Fitting a small binder to a mixed patch of helix and loop

How can a binder cover a surface that mixes charged side chains with small nonpolar ones? It has to offer partners to glutamates, arginines and a histidine while fitting closely over prolines, alanines and a phenylalanine. That is the problem posed by this site on nicotinate-nucleotide--dimethylbenzimidazole phosphoribosyltransferase from Gammaproteobacteria.

The target sequence is: MENSPQQPNWLQESPAQPSLTHRERALEHQDQLTKPPGSLGELEALAVQLAAIQNSHNPAAEPAHIALFAADHGITAEGVSPIDPVVTQQMMTNFVNGGAAISVMARELGCELEVIDVGSRWPGELPQPILDRRIAPGTANMRREAAMSPEQFLAALEAGREAAERAQQSGVKLFIAGEMGIGNTSAAAALAAALLEAPAAGLVGPGTGLQGPALRHKEEVIEAALSFHRHELGSPGALANPWEAGRRVGGLEICAMAGAYLRCAQLGIAVLLDGYISGSAALLAERLAPGTKENMLLGHCSAEPGHRRVVSALGLSPILSLGMRLGEGSGAATALPLLRMACAIHNNMATFAQAGVTQGDNHQ

The starting design, a 78-residue minibinder, is: SRTQEIQPSDDVLFEVTLDNGDLTATANGEDLELERKENWYWAETKDYYLSIYLYAEDEASVYVYYDGELFVAYFEKQ

The two are predicted to dock like this:
Amino acid sequence: MENSPQQPNWLQESPAQPSLTHRERALEHQDQLTKPPGSLGELEALAVQLAAIQNSHNPAAEPAHIALFAADHGITAEGVSPIDPVVTQQMMTNFVNGGAAISVMARELGCELEVIDVGSRWPGELPQPILDRRIAPGTANMRREAAMSPEQFLAALEAGREAAERAQQSGVKLFIAGEMGIGNTSAAAALAAALLEAPAAGLVGPGTGLQGPALRHKEEVIEAALSFHRHELGSPGALANPWEAGRRVGGLEICAMAGAYLRCAQLGIAVLLDGYISGSAALLAERLAPGTKENMLLGHCSAEPGHRRVVSALGLSPILSLGMRLGEGSGAATALPLLRMACAIHNNMATFAQAGVTQGDNHQ
Amino acid sequence: SRTQEIQPSDDVLFEVTLDNGDLTATANGEDLELERKENWYWAETKDYYLSIYLYAEDEASVYVYYDGELFVAYFEKQ
């Protein structure tokens, strides 16, 4: 299947490459700080990576921005979630009223939190301050047809681009994309399986609480969806094409997250990935524009079974492993204080020369 | 070698045989030509889609998509 012939110009731009010069300088700087070389482990690597991404001698994890994308999913008609789809709408209200976990975290961290509706079934006008970017009232049921038309897929990517550009205009140094959508772990698992050319087995988790026969049903529904699309395209490999995978088995909010990751990479704004759904969107973004993953840091490894496989495919190491499975950007937000600490250490520790401390042998 | 059967309807029977990583399949006794990429094997017509994922020489999943429904059989690891 050919890629979309009507790609917007911005999708043709290459991701910015992290600066080798700033990486090398940051590595040298780390070796001059009053500590044994390497003694702060991954905190050193995080500061160095941010310096490279940001083209900066002084890496920063503030200001940070959280963009939460919400949409409904037609796959819920297959009974893949025990939760009523109306909860997508109810949670959007809870996010903006300050009552959700991510709302509390954003306040504690001093982060801007946007809530962007890219495709809920909310009837009528959205309450403020929810941003209305609704493309459709949920995706189509991917078991029966493509989740999105090509135009809807592009519009979802565009909503993500716009969020990244609002962050740029505000001087944001770190971007977190979160999500909300009943049924979206089914879309995330299907998307990961499509891109990885794998069966659904091993990529499907309980989501919002499925167990036993219901979990097997969820797995079977997802495998039936994958089989349908692979059959329509003629091979398992044909569905691995990111333009086909994204539109056929993705979600509007998942694709908006991917659009944000693509645009952040083009703009040199570092992204901090969350859980499985975020990881599936990141994999889509990397496949749409190879090199995009160089702009990514991974906040945590979630408890969802497929997350480790997606993270491995991206070649990323999680900052945290706390057994979280909430989503919404919460695992990334939980990791943000460690990034801020890594930056503070890098920027503010005395060097051996400044402190008048004898430097030991340099035998790294 | 082991054989799994999938019968989606009275009119069609699939048989898949796994022998030390070698896969063969028939539909109503006629050999299917399996295409392959890495661990995937498949055969399709407008009427059905048979696919097999080989995990190991003795372990595979068999999927038949027929008339809008998915049928599954497994070769369990020995």
């Amino acid at each position: 299947m050919e890629n979309s012939p009507q790609q917007p110009n911005w999708l043709q731009e290459s991701p910015a490459q992290p600066s080798l010069t700033h990486r090398e300088r940051a590595l040298e700087h780390q070796d001059q700080l009053t500590k044994p070389p390497g003694s702060l482990g991954e905190l050193e690597a995080l500061a160095v990576q941010l310096a490279a991404i940001q083209n900066s001698h002084n890496p920063a994890a503030e200001p940070a921005h959280i963009a939460l994308f919400a949409a409904d999913h037609g796959i819920t008609a297959e009974g893949v979630s025990p939760i009523d789809p109306v909860v997508t709408q109810q949670m959007m209200t809870n996010f903006v009223n300050g009552g959700a976990a991510i709302s509390v975290m954003a306040r504690e961290l001093g982060c801007e939190l946007e809530v962007i509706d890219v495709g809920s079934r909310w009837p009528g006008e959205l309450p403020q301050p929810i941003l209305d970017r609704r493309i459709a009232p949920g995706t189509a049921n991917m078991r029966r047809e493509a989740a999105m038309s090509p135009e809807q897929f592009l519009a979802a990517l565009e909503a993500g681009r716009e969020a990244a550009e609002r962050a740029q205009q505000s001087g944001v140094k770190l971007f977190i994309a979160g999500e909300m959508g009943i049924g979206n772990t089914s879309a995330a698992a299907a998307l990961a399986a499509a891109l990885l050319e794998a069966p659904a087995a091993g990529l499907v988790g309980p989501g919002t609480g499925l167990q036993g026969p219901a979990l097997r049903h969820k797995e079977e529904v997802i495998e039936a969806a994958l089989s349908f699309h692979r059959h329509e395209l003629g091979s398992p490999g044909a569905l691995a094409n990111p333009w086909e995978a994204g539109r056929r088995v993705g979600g509007l909010e998942i694709c908006a997250m991917a659009g944000a990751y693509l645009r952040c990479a083009q703009l040199g704004i570092a992204v901090l990935l969350d859980g499985y759904i975020s990881g599936s969107a990141a994999l889509l973004a990397e496949r749409l524009a190879p090199g995009t993953k160089e702009n990514m840091l991974l906040g945590h490894c979630s408890a969802e079974p497929g997350h480790r496989r997606v993270v491995s495919a991206l070649g990323l190491s999680p900052i945290l492993s706390l057994g979280m499975r909430l989503g919404e950007g919460s695992g990334a937000a939980t990791a943000l204080p460690l990034l801020r600490m890594a930056c503070a250490i890098h920027n503010n520790m005395a060097t051996f020369a400044q402190a008048g401390v004898t430097q030991g042998d340099n035998h790294q | 070698s082991r054989t799994q059967e999938i019968q989606p309807s009275d009119d069609v029977l699939f048989e898949v045989t796994l022998d030390n990583g070698d896969l063969t399949a028939t539909a109503n006794g006629e050999d299917l030509e399996l295409e392959r990429k890495e661990n995937w094997y498949w055969a399709e017509t407008k009427d059905y889609y048979l696919s097999i994922y080989l995990y190991a020489e003795d372990e595979a999943s068999v999927y038949v998509y027929y008339d809008g429904e998915l049928f599954v059989a497994y070769f369990e690891k020995q």

The site includes the target's helical residues from E220 to H231, along with P236 and the loop residues around R143, P199 and S235. The binder meets it mainly with side chains on its strands. No assay is involved: every structure here is predicted, and every outcome is a computed judgment of the interface. Each step makes a substitution in the reference, the best design so far, which at first is the starting design.

What does Y65W do to the interface? The binder's Y65, on strand 7, rests against the target's S227 and F228. The variant ranks lower than the reference. It has no reliable predicted placement on the target, so its contacts are unknown. Tryptophan's larger ring system may not fit the space that tyrosine occupies against the helix.

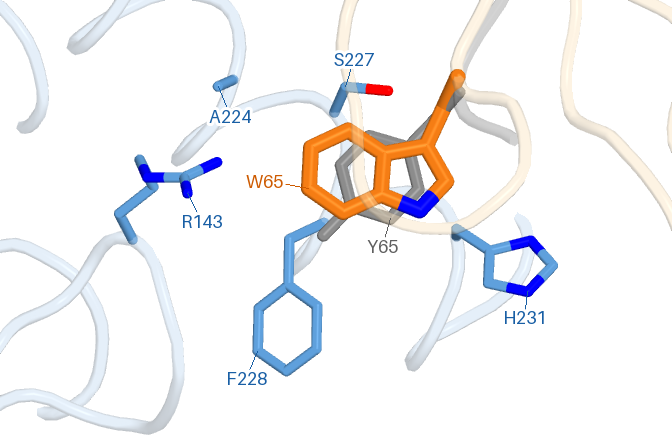
Y65W is shown near the target's S227, F228 and H231, with the old side chain in gray, the new one in orange and target residues in blue. Here and below, any dashes link polar atoms that lie close in one sampled model; a bond that most other predictions lack is treated as absent in the text.

How does the design respond to Y63R? On the same strand, the binder's Y63 lies against the target's P199 and E223. This substitution is expected to hurt, and the predicted binding arrangement becomes uncertain. Arginine could in principle pair with the glutamate, but it gives up an aromatic ring, which is probably the better partner for proline.

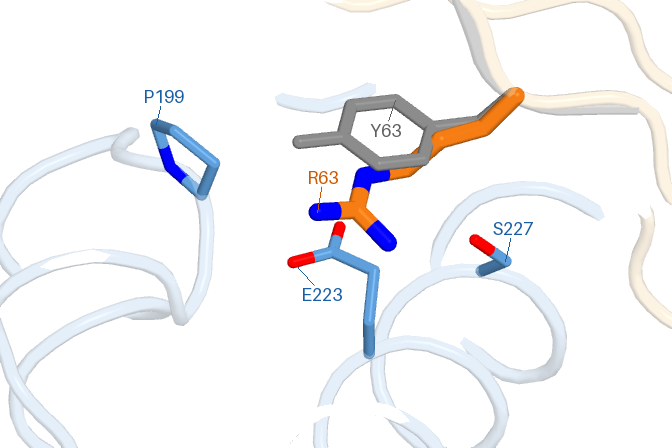
Y63R is laid onto the earlier design's pose, beside the target's P199, E223 and S227.

What about L70Y, on strand 8? The binder's leucine touches the target's E223 and A224. With tyrosine the design ranks lower, and no trustworthy pose emerges. A compact aliphatic group may sit more easily over the small alanine than a long, rigid ring does.

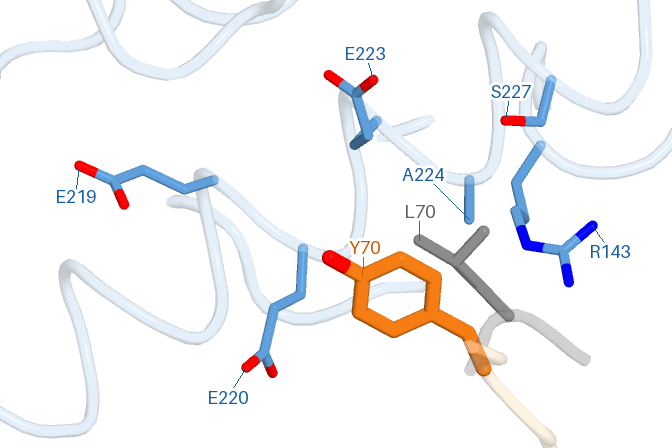
L70Y is shown with nearby target residues, including E220, E223 and A224.

How does Y63W compare with the reference? It replaces the same binder tyrosine that covers the target's P199 and E223, this time with another aromatic residue. It too ranks lower, with its position on the target unresolved. Since neither arginine nor tryptophan matches tyrosine, the site may depend on that ring's particular size and shape, or on its hydroxyl.

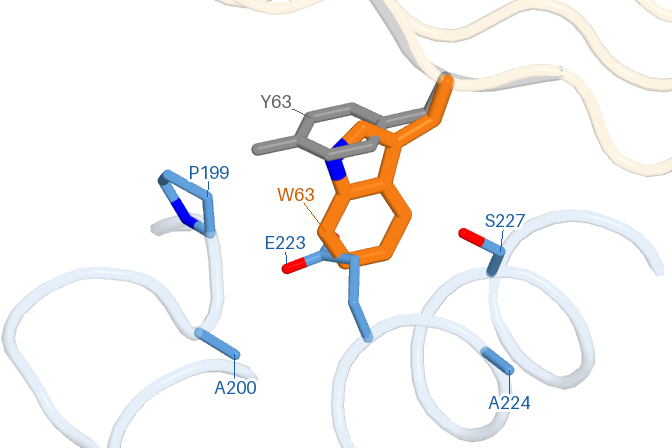
W63 from the Y63W variant is laid onto the earlier design's pose, near the target's P199, E223 and A224.

What follows from W42N? The binder's W42, on strand 5, leans on the target's S235 and P236. Asparagine here is expected to hurt, and the complex cannot be modelled with confidence. A small amide probably cannot replace the broad nonpolar face that tryptophan presents to the proline.

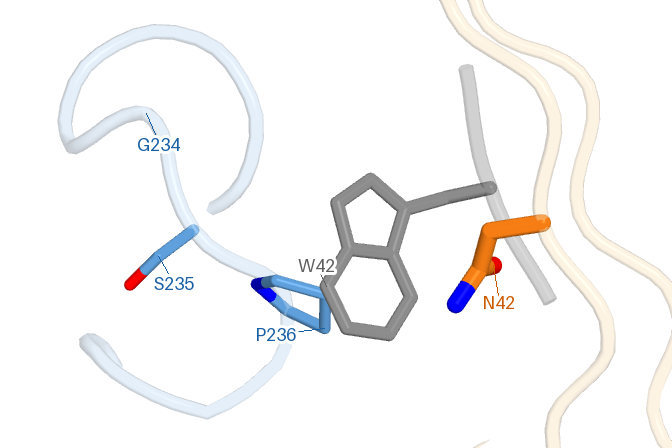
W42N is shown beside the target's G234, S235 and P236.

Where does K37Y leave the design? On strand 4, the binder's K37 forms a salt bridge with the target's E197. The result is a lower rank and no dependable pose. Tyrosine has no positive charge, so loss of the ion pair is a plausible cause.

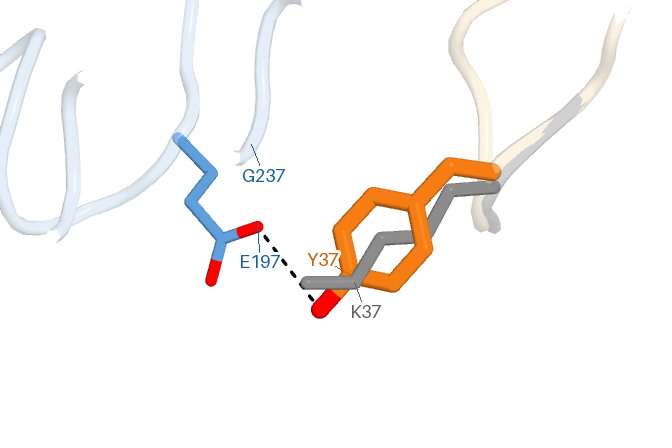
K37Y is shown with the target's E197 and G237.

What happens with Y49K? The binder's Y49, on strand 6, sits against the target's R230 and H231. This variant ranks lower, and the prediction does not settle on a convincing arrangement. Lysine would bring a positive charge close to the arginine, which may be unfavorable.

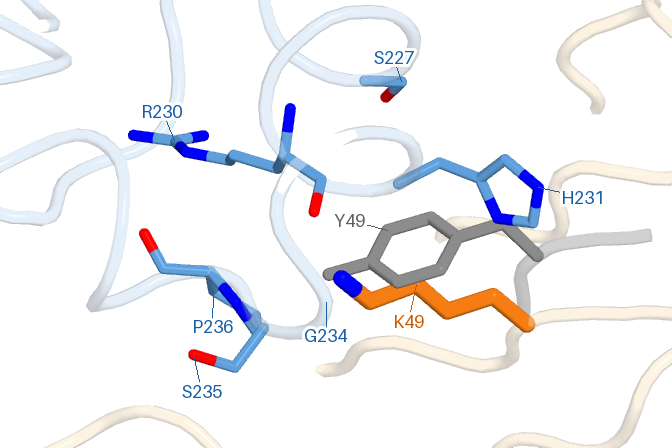
Y49K is shown among target residues that include S227, R230 and H231.

And what happens with Y49L? The starting design is still the reference, with its tyrosine against the target's R230 and H231. Leucine ranks far higher, and this design becomes the reference. L49 touches the same target residues. Elsewhere, the binder's E44 gains contact with the target's G234, the backbone of binder G68 hydrogen-bonds to target R143, and binder Y55 leaves target P199. A shorter, uncharged side chain may let the binder settle more snugly while still covering the nonpolar parts of the arginine and histidine.

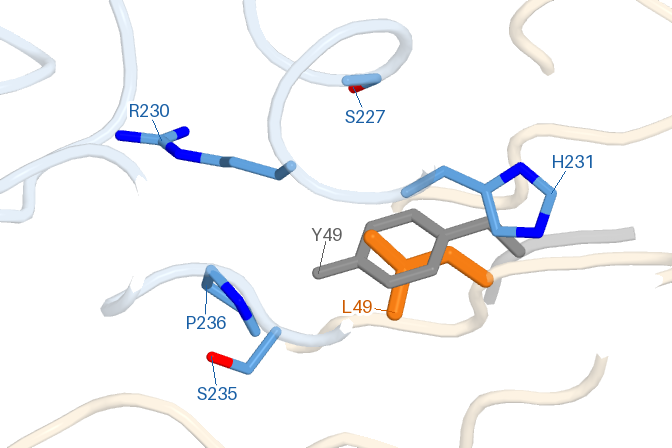
Y49L is shown with the target's S227, R230, H231, S235 and P236.

What is the effect of Y48R, next door? In the new reference, the binder's Y48 makes a backbone hydrogen bond to the target's H231. The substitution is expected to hurt. R48 only grazes the histidine, and the binder's T45 also loses its backbone hydrogen bond to it, although binder K37 gains packing against target E197. Arginine has the same backbone groups as tyrosine, so the effect is probably indirect, perhaps a shift in the local chain.

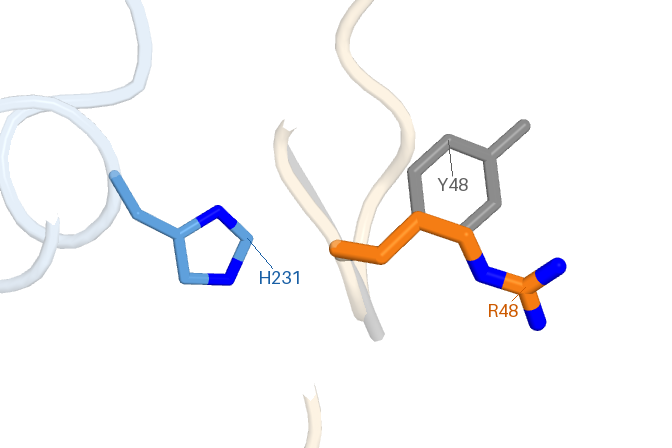
Y48R is shown beside the target's H231.

How does S51T fare? The binder's S51, on strand 6, makes only glancing contact with the target's P236. Threonine ranks lower. It hydrogen-bonds to target E223, and there are other gains, including a hydrogen bond from binder E44 to target H231. However, binder W40 loses its hydrogen bond to the target's E197 backbone, W42 parts from target S235, and Y63 parts from target P199. The added methyl group may shift the binder enough that these losses outweigh the gains.

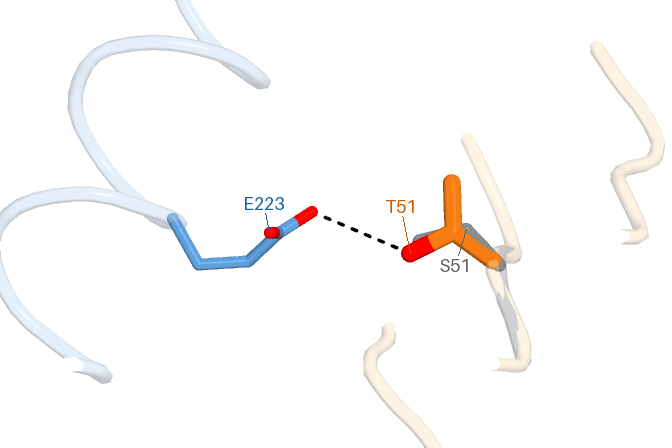
S51T is shown with the target's E223, with the old binder laid onto the new pose.

What does T45G change? The binder's T45, on strand 5, hydrogen-bonds through its backbone to the target's H231. The design ranks about the same, so the reference keeps threonine. G45 hardly reaches H231, and binder W40 loses its hold on the target's E197 backbone, A198 and P199. In exchange, W40 meets target R230, K37 packs against target E197, and E44 hydrogen-bonds to target H231. These changes may roughly cancel.

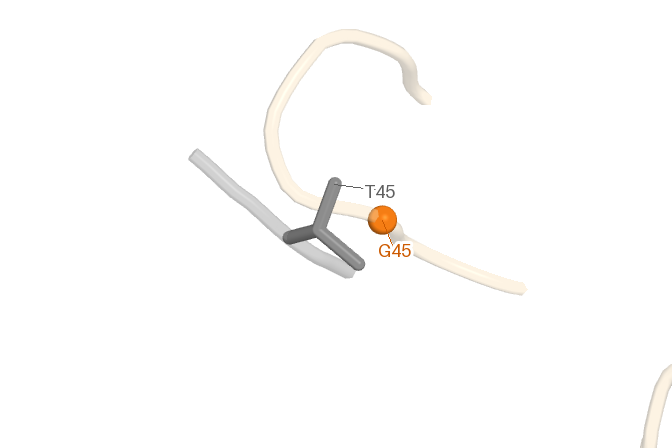
T45G is shown with no target residue close enough to be drawn.

What comes of E44N? In the reference, the binder's E44, on strand 5, lies against the target's H231 and G234. Asparagine is expected to help, and it is carried forward into a new reference. N44 keeps those contacts and adds hydrogen bonds to both the backbone and the side chain of H231. Its short, neutral amide can donate as well as accept hydrogen bonds, which likely suits this spot better than a longer carboxylate.

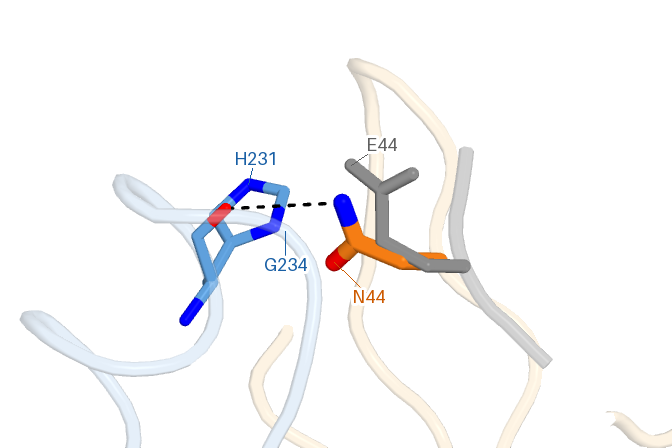
E44N is shown with the target's H231 and G234.

What does L49G do to this reference? The binder's leucine packs against the target's R230 and H231. With glycine, the design ranks far lower. G49 scarcely contacts H231, and the hydrogen bonds to that histidine from binder N44 and from the backbone of binder K46 disappear. Taken with tyrosine and lysine, this suggests that position 49 needs moderate nonpolar bulk, which may also steady the neighboring polar contacts.

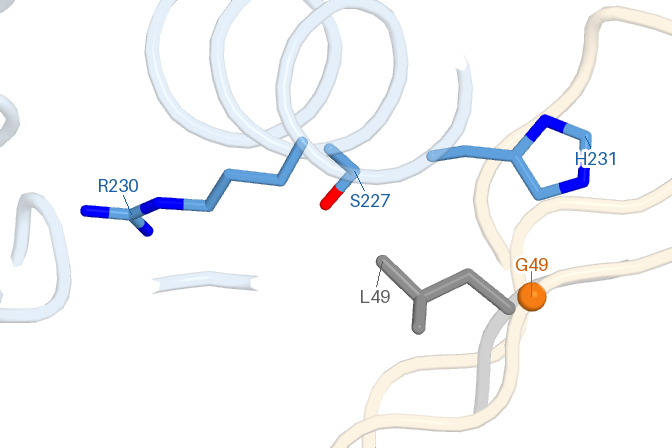
L49G is shown near the target's S227, R230 and H231.

The best design overall carries Y49L and E44N. It ranks far higher than the start, and its interface is predicted with confidence.

Its sequence is: SRTQEIQPSDDVLFEVTLDNGDLTATANGEDLELERKENWYWANTKDYLLSIYLYAEDEASVYVYYDGELFVAYFEKQ

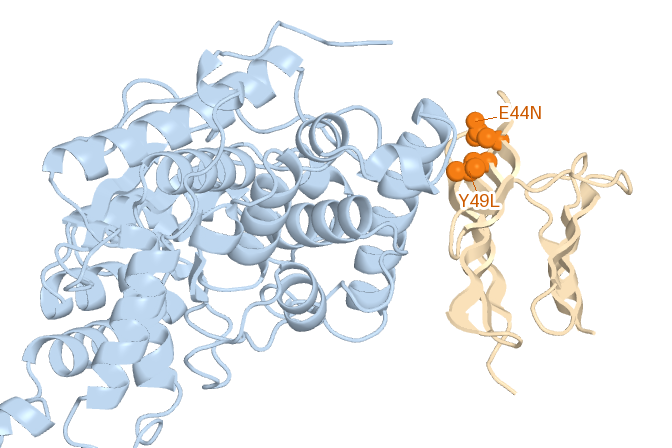
The whole final complex is shown with the target in pale blue, the binder in pale orange and the side chains that differ from the start as orange spheres.

So what does this target want from a binder? Around the target's R230 and H231, the predictions favor a medium aliphatic side chain at binder position 49 and a short amide at 44, supported by backbone hydrogen bonds from 45 and 46. They favor keeping the binder's W42 over target P236, Y63 over P199, Y65 against S227 and F228, L70 over A224, and a positive charge at 37 facing E197. The binder's W40 and Y53 also cover target P199, and its G68 backbone and E69 engage target R143, though these positions are untested.

The predictions argue against larger rings at binder positions 63, 65 and 70, arginine at 48 or 63, a small polar residue at 42, and lysine or glycine at 49. They also favor serine over threonine at 51, where a new hydrogen bond comes at the price of established contacts.